Substitutions in a minibinder against a bacterial DUF86 domain-containing protein

The target is a bacterial DUF86 domain-containing protein with this sequence: MKDYKIFLRHILTEAEVLERNSVNLRYDDFINNEILCRAFIRSLEIIGEAVKNIPDNIKEKYSDVEWKKLAGMRDKLIHHYFGIDYEMIWDAINRKIPQLKIQVERMIEKES

The starting design is an 84-residue minibinder: SQSEFLAKVDEAWDKETEIMDAVANGELDEEEIVEKAQELAKEMVEIIEEYIEENGSGNSSNDQALGILLYIFLSPLAQIVYNS

Every structure and binding outcome here is a computed prediction, with no measurement behind it.

Binder L69, in helix 3, rests against target I35. Is L69K predicted to improve on the starting design? No, it is a step backward. The lysine finds no steady partner and the binder shifts, gaining contacts with target F7, N21 and I46 while its own A65 and L66 leave target I35. A charged side chain probably suits this hydrophobic patch poorly. The starting design remains the running best.

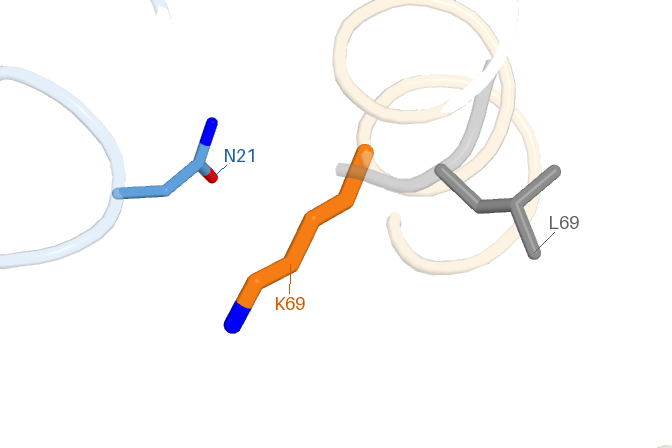
L69K near target N21, with the old binder laid onto the new pose, the old side chain gray, the new one orange and target residues blue. Dashes in these pictures mark polar contacts in a single prediction; some don't hold up in repeat predictions, and the text doesn't count them.

In binder helix 1, E16 forms a salt bridge with target R42 and A24 touches target F7, while L66 in helix 3 meets target I35. Would E16D/A24I/L66F be a step backward? Yes, predicted binding worsens greatly, and the set is dropped. Each new residue keeps its predecessor's partner, and although binder M20 leaves target H10, new contacts form elsewhere. The contacts do not explain so large a loss.

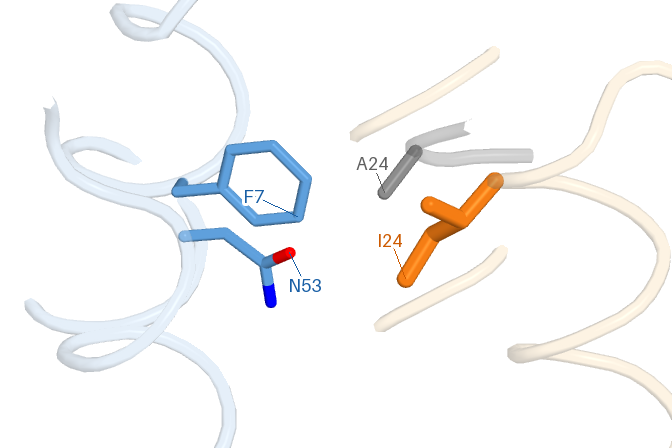
A24I with target residues F7 and N53.

Is E16S, at the binder glutamate that pairs with target R42, a help, a hindrance or neither? It is a predicted hindrance and is not kept. Serine makes no lasting contact, and binder I72 also loses touch with target R42. The likely reason is that a short, neutral side chain has neither the reach nor the charge to hold the arginine in place.

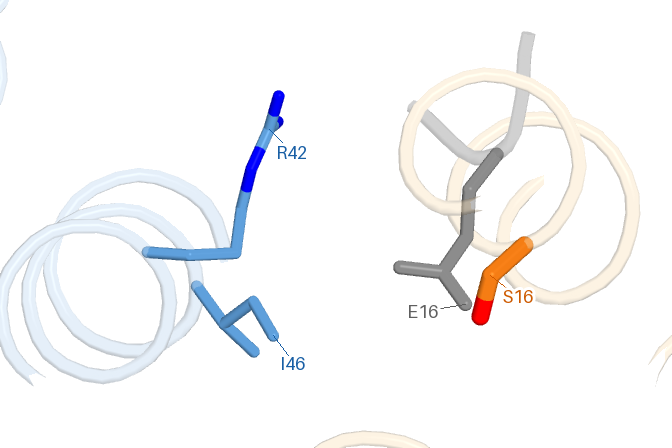
E16S with target residues R42 and I46.

Binder I72, in helix 3, sits among target V17, A39, R42 and S43. Will I72V let the binder engage the target more strongly? No, it is predicted to bind about as strongly, so isoleucine stays. Valine retains only the contact with target R42, which suggests that a slightly smaller branched hydrophobic residue is enough here.

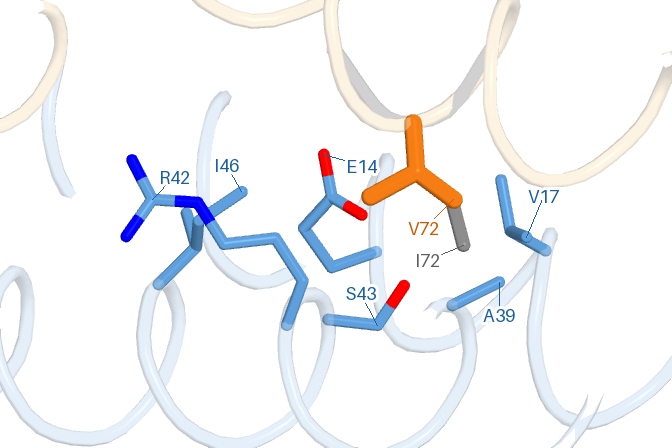
I72V with target residues E14, V17, A39, R42, S43 and I46.

Binder L6 lies against target E34 and R38, and Y51 in binder helix 2 meets target I35. Binder Q79 touches target R9 and hydrogen-bonds to target H10 and T13. Is L6Q/Y51K/Q79N an improvement over the running best? No, it is a predicted step backward and is discarded. Q6 keeps only target R38, K51 has no stable partner, and N79 touches target H10 and T13 without hydrogen bonds. Binder Q2, D10 and I72 lose contacts too. Reduced hydrophobic packing may contribute, but no single substitution can be blamed.

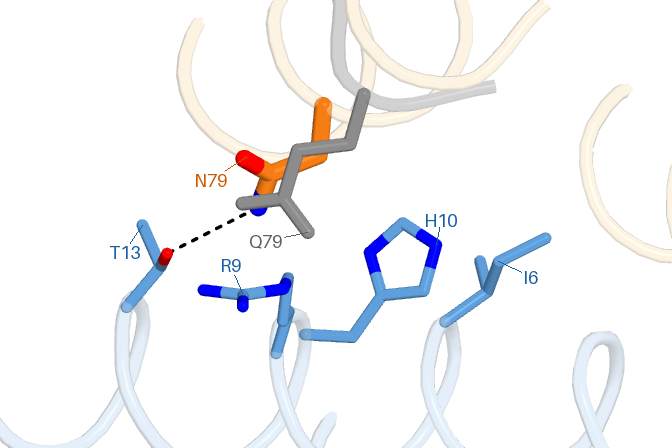
Q79N with target residues I6, R9, H10 and T13.

Binder Y71, in helix 3, leans on target V17. Would Y71F set this binder back? No, the prediction is more like standing still, and tyrosine stays. Phenylalanine meets the same valine, so the tyrosine hydroxyl appears to add little.

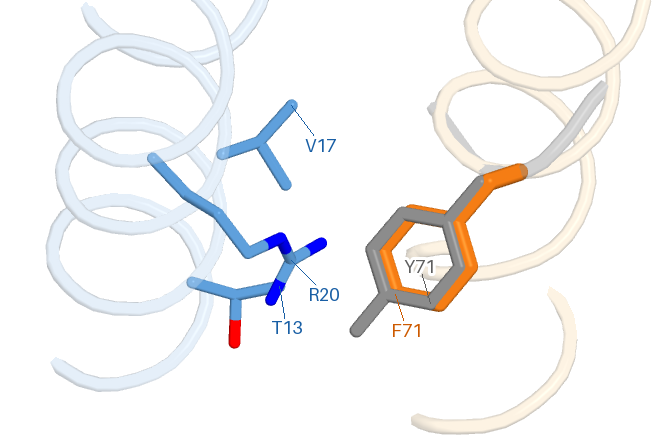
Y71F with target residues T13, V17 and R20.

Binder W13 lies along target R38 and R42, and its backbone hydrogen-bonds to the latter. Binder E16 pairs with that same arginine, and binder I80 touches target I6. Does W13Y/E16N/I80M help, hinder or do neither? It hinders predicted binding and is left behind. Y13 keeps only packing against target R42, N16 disengages, and M80 still meets target I6. Target R42 gains a salt bridge to binder D14 but loses binder T17 and I72. As with E16S, removing the glutamate is a plausible cause, though it is not isolated here.

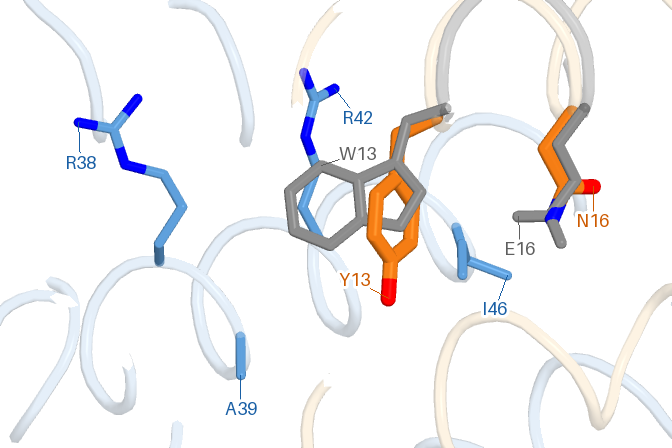
W13Y and E16N with target residues R38, A39, R42 and I46.

Binder Q2 hydrogen-bonds to target E34 and touches target I35. In binder helix 3, A65 nestles against target I35 and L36, and S75 hydrogen-bonds to target E14. Will Q2N/A65M/S75Y make the binder hold on more strongly? No, far less strongly by prediction, and the running best stands. N2 only grazes target E34, M65 meets target N33 and L36, and Y75 trades its hydrogen bond for contact with target T13. Binder Q79 also loses part of its hold. Larger residues at 65 and 75 may keep the helix from seating closely.

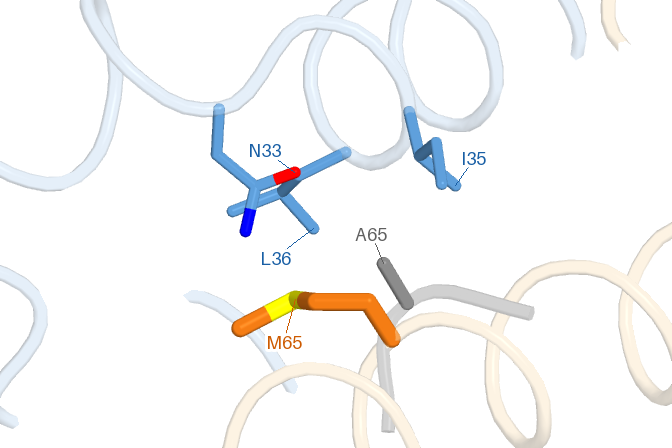
A65M with target residues N33, I35 and L36.

Binder F5 touches target I35, binder E16 pairs with target R42, and binder I80 meets target I6. Is F5Y/E16L/I80V an improvement? No, modelled binding takes a step backward, and the set is dropped. Y5 and L16 have no steady partners, and V80 only brushes target H10. Target R42 picks up binder D10 but again loses binder T17 and I72, suggesting that a salt bridge from elsewhere may not replace the one from position 16.

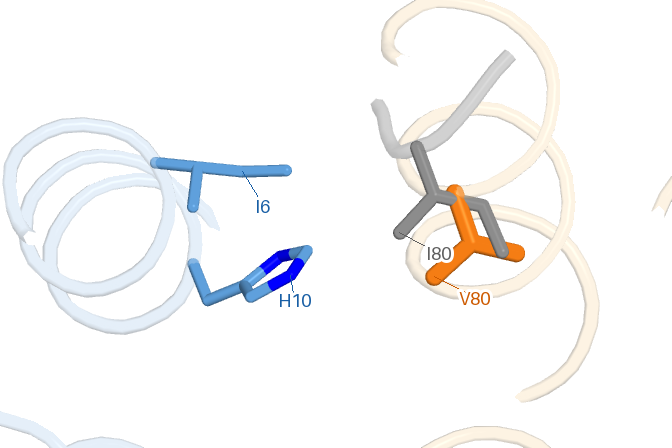
I80V with target residues I6 and H10.

Would L69F, at the binder leucine resting on target I35, be a step backward? Yes, predicted binding worsens, so leucine stays. Phenylalanine keeps target I35 and adds target A39, while binder M20 leaves target H10. These contacts give no clear explanation, but since lysine also fares worse, the site may favor leucine's shape as well as its hydrophobicity.

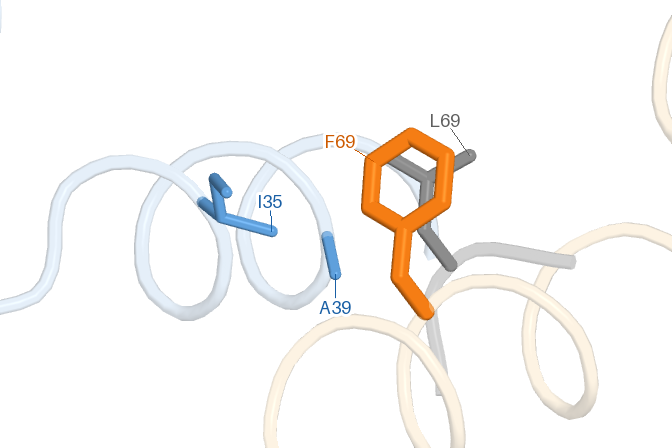
L69F with target residues I35 and A39.

Binder W13, in helix 1, lies against target R38 and R42, with a hydrogen bond from its backbone to the latter. What is the verdict on W13N: a help, a hindrance or neither? It is a large help to predicted binding and becomes the running best. Asparagine keeps both the backbone bond and the packing with target R42 but lets go of target R38. Binder M20 and Q79 lose target H10 and R9, respectively. No added contact explains the gain; perhaps a small polar residue fits beside the arginines more easily than a bulky ring.

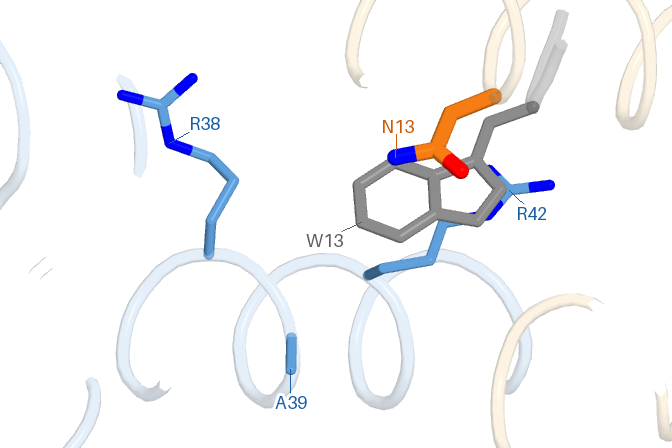
W13N with target residues R38, A39 and R42.

Binder E16 pairs with target R42, binder A65 sits against target I35 and L36, and binder Y71 touches target V17. Will E16L/A65R/Y71W let the binder engage more strongly? No, it is predicted to bind far less strongly and is discarded. The binder cannot be placed reliably on the target, so its new contacts are unknown. Removing a salt bridge while putting a long, charged residue against a hydrophobic patch could account for this.

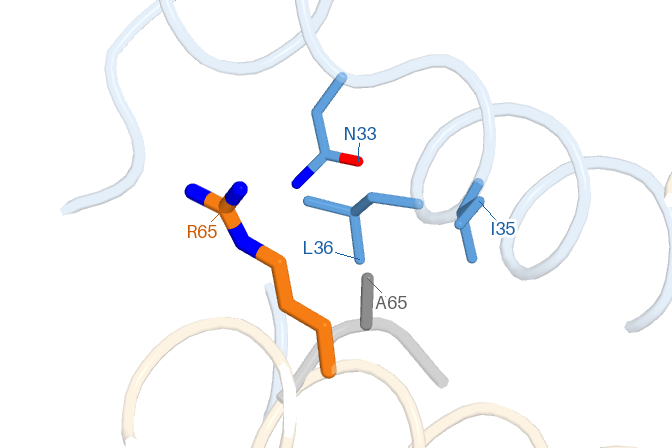
A65R with target residues N33, I35 and L36.

Binder I68 touches target N21 and L36, binder I72 sits among target V17, A39, R42 and S43, and the binder's terminal S84 has no steady partner. Is I68R/I72L/S84W an improvement over the running best? No, it is a large predicted step backward and is not kept. No trustworthy bound arrangement emerges from which to read contacts. A charge at 68 or altered branching at 72 might disrupt the packing of helix 3, but the effects cannot be separated.

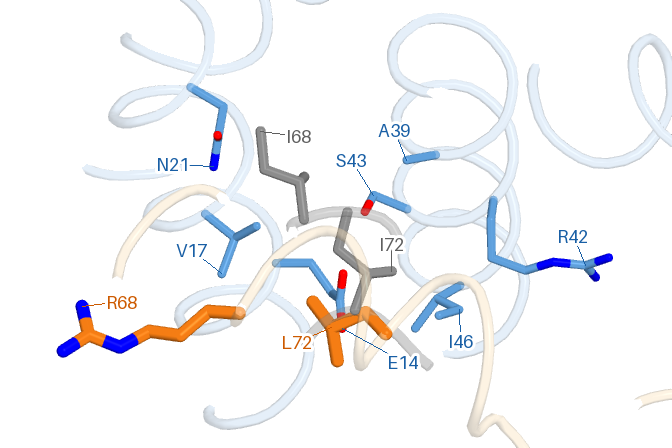
I72L and I68R with target residues E14, V17, N21, A39, R42, S43 and I46.

Binder A24 touches target F7, binder Y71 leans on target V17, and binder Q79 hydrogen-bonds to target H10 and T13. Would A24D/Y71E/Q79V be a step backward? No, it is a predicted step forward, and all three join W13N in the running best. D24 keeps target F7, and its backbone hydrogen-bonds to target K2. E71 keeps target V17 while adding a salt bridge to target R20 and a hydrogen bond to target N21. V79 gives up hydrogen bonding and fits against target I6, R9, H10 and T13.

Elsewhere, binder I68 and I72 reach target F40, and binder D21 no longer lies near the like charge of target E49. Better charge pairing and broader packing probably both contribute, though no substitution can take the credit alone.

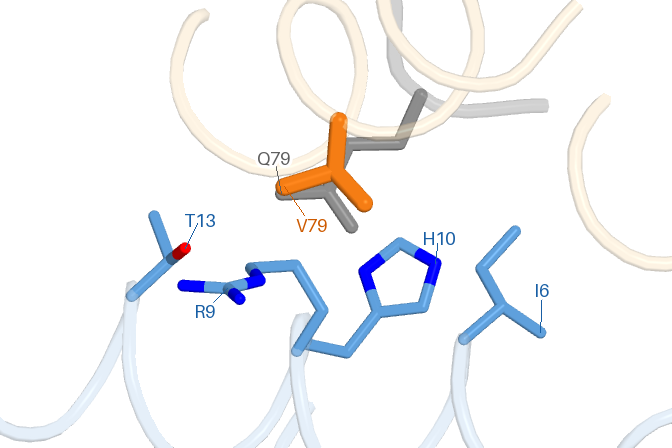
Q79V with target residues I6, R9, H10 and T13.

Binder N62, in helix 3, only skims target I35. Is N62Q a help, a hindrance or neither? Neither, really, in the prediction, so asparagine stays. Glutamine makes no steady contact, and binder V79 loses target R9. Position 62 seems too peripheral for this small change to matter.

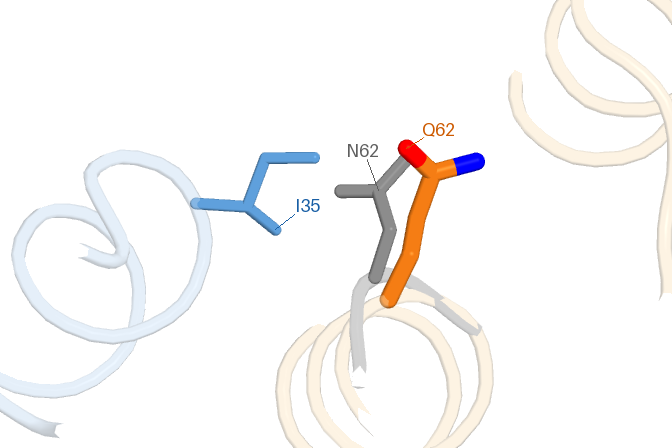
N62Q with target residue I35.

Binder I72 now touches target F40 as well as target V17, A39, R42 and S43. Will I72V strengthen binding in this setting? No, predicted binding is about as strong, and isoleucine is retained. Valine holds target A39, R42 and S43, while binder Q2 loses target I35 and binder I68 loses target F40. Once again, the position appears to tolerate a small trim.

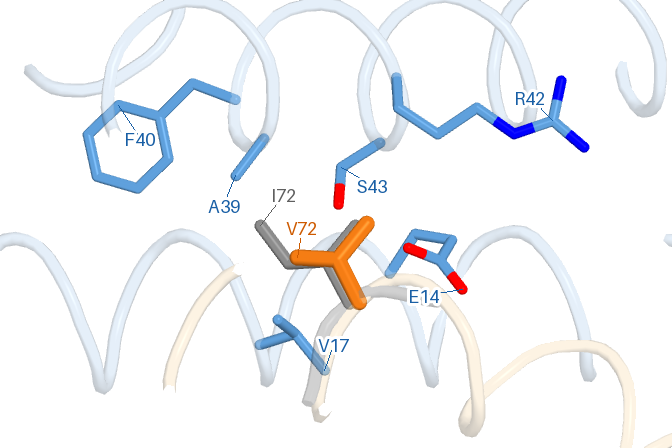
I72V with target residues E14, V17, A39, F40, R42 and S43.

Binder F5 meets target I35, binder I68 lies against target N21, L36 and F40, and binder P76 rests on target I46. Is F5M/I68S/P76A an improvement? No, it is a computed step backward and is dropped. M5 keeps target I35, S68 hydrogen-bonds to target N21 but loses its hydrophobic partners, and A76 makes only glancing contacts. Binder Y51 and I72 also lose packing. The new hydrogen bond probably cannot repay the loss of nonpolar contact.

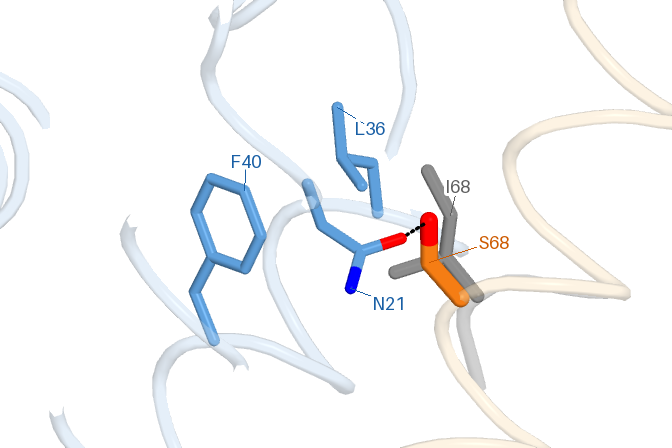
I68S with target residues N21, L36 and F40.

Binder L6 touches target E34 and R38, binder D10 forms a salt bridge with target R38, and binder I80 now just brushes target H10. Would L6F/D10E/I80L set the binder back? No, predicted binding stands about still, and the running best is unchanged. F6 adds target I35 and L80 settles against target H10, but E10 loses the salt bridge and merely grazes target R74. Binder Q2 also leaves target E34 and I35. Added packing may offset the lost polar contacts, or neither may matter much.

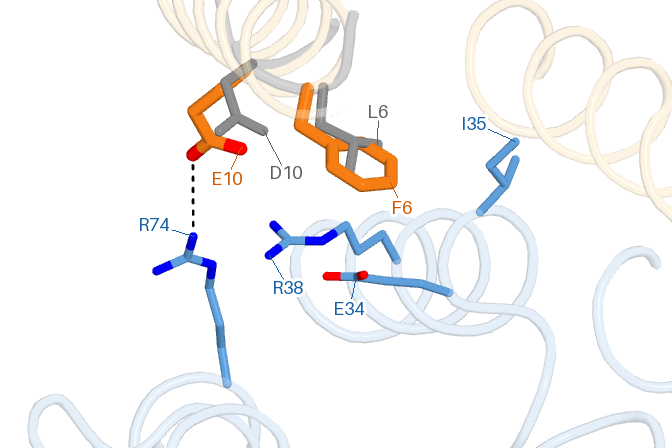
L6F and D10E with target residues E34, I35, R38 and R74.

Binder Y51 touches target I35, binder A65 sits against target I35 and L36, and binder I68 meets target N21, L36 and F40. Does Y51L/A65Q/I68V help, hinder or do neither? It greatly hinders predicted binding and is discarded. L51 still meets target I35, but Q65 only skims target N33 and V68 keeps just target N21. Binder L66, L69 and I72 lose contacts as well, suggesting that helix 3 loosens along its hydrophobic face.

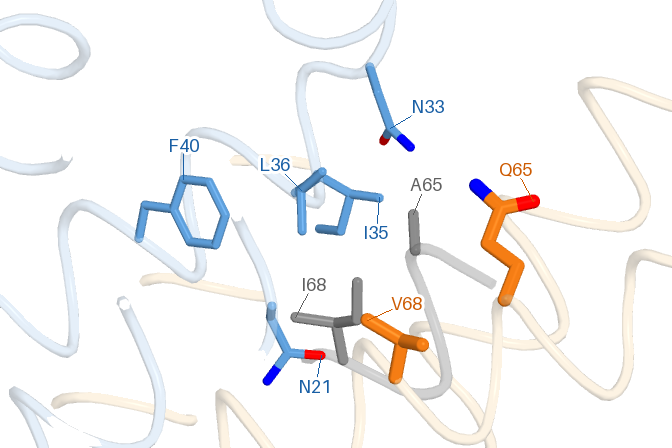
I68V and A65Q with target residues N21, N33, I35, L36 and F40.

The best design overall carries W13N/A24D/Y71E/Q79V. Its interface is modelled with confidence, and it is predicted to bind far better than the starting design.

Its sequence is: SQSEFLAKVDEANDKETEIMDAVDNGELDEEEIVEKAQELAKEMVEIIEEYIEENGSGNSSNDQALGILLEIFLSPLAVIVYNS

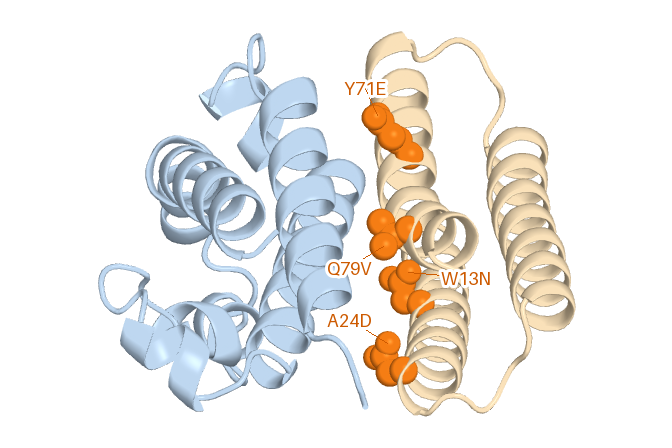
The whole final complex, with the target pale blue, the binder pale orange and the side chains that differ from the start as orange spheres.

Against this target, the predictions favor a close-fitting hydrophobic face on binder helix 3. Binder A65, L66, I68, L69 and I72 cover the patch formed by target I35, L36, A39 and F40, with binder F5 and Y51 alongside. Leucine fares better than lysine or phenylalanine at 69, while 72 accepts isoleucine or valine. Enlarging binder A65 or replacing binder I68 looks best avoided, although those changes only ever appear with others.

Around that face, the predictions favor polar and acidic partners for the target's arginines. Target R42 is best served by binder N13, E16 and T17. Asparagine in place of tryptophan at 13 gives a large predicted gain on its own, and every variant that replaces the glutamate at 16 fares worse. Glutamate at binder position 71, facing target R20 and N21, is favored as part of a set with aspartate at 24 and valine at 79. Extra bulk and extra contacts do not reliably improve predicted binding, which appears to depend more on matching each side chain's size and charge to the surface opposite it.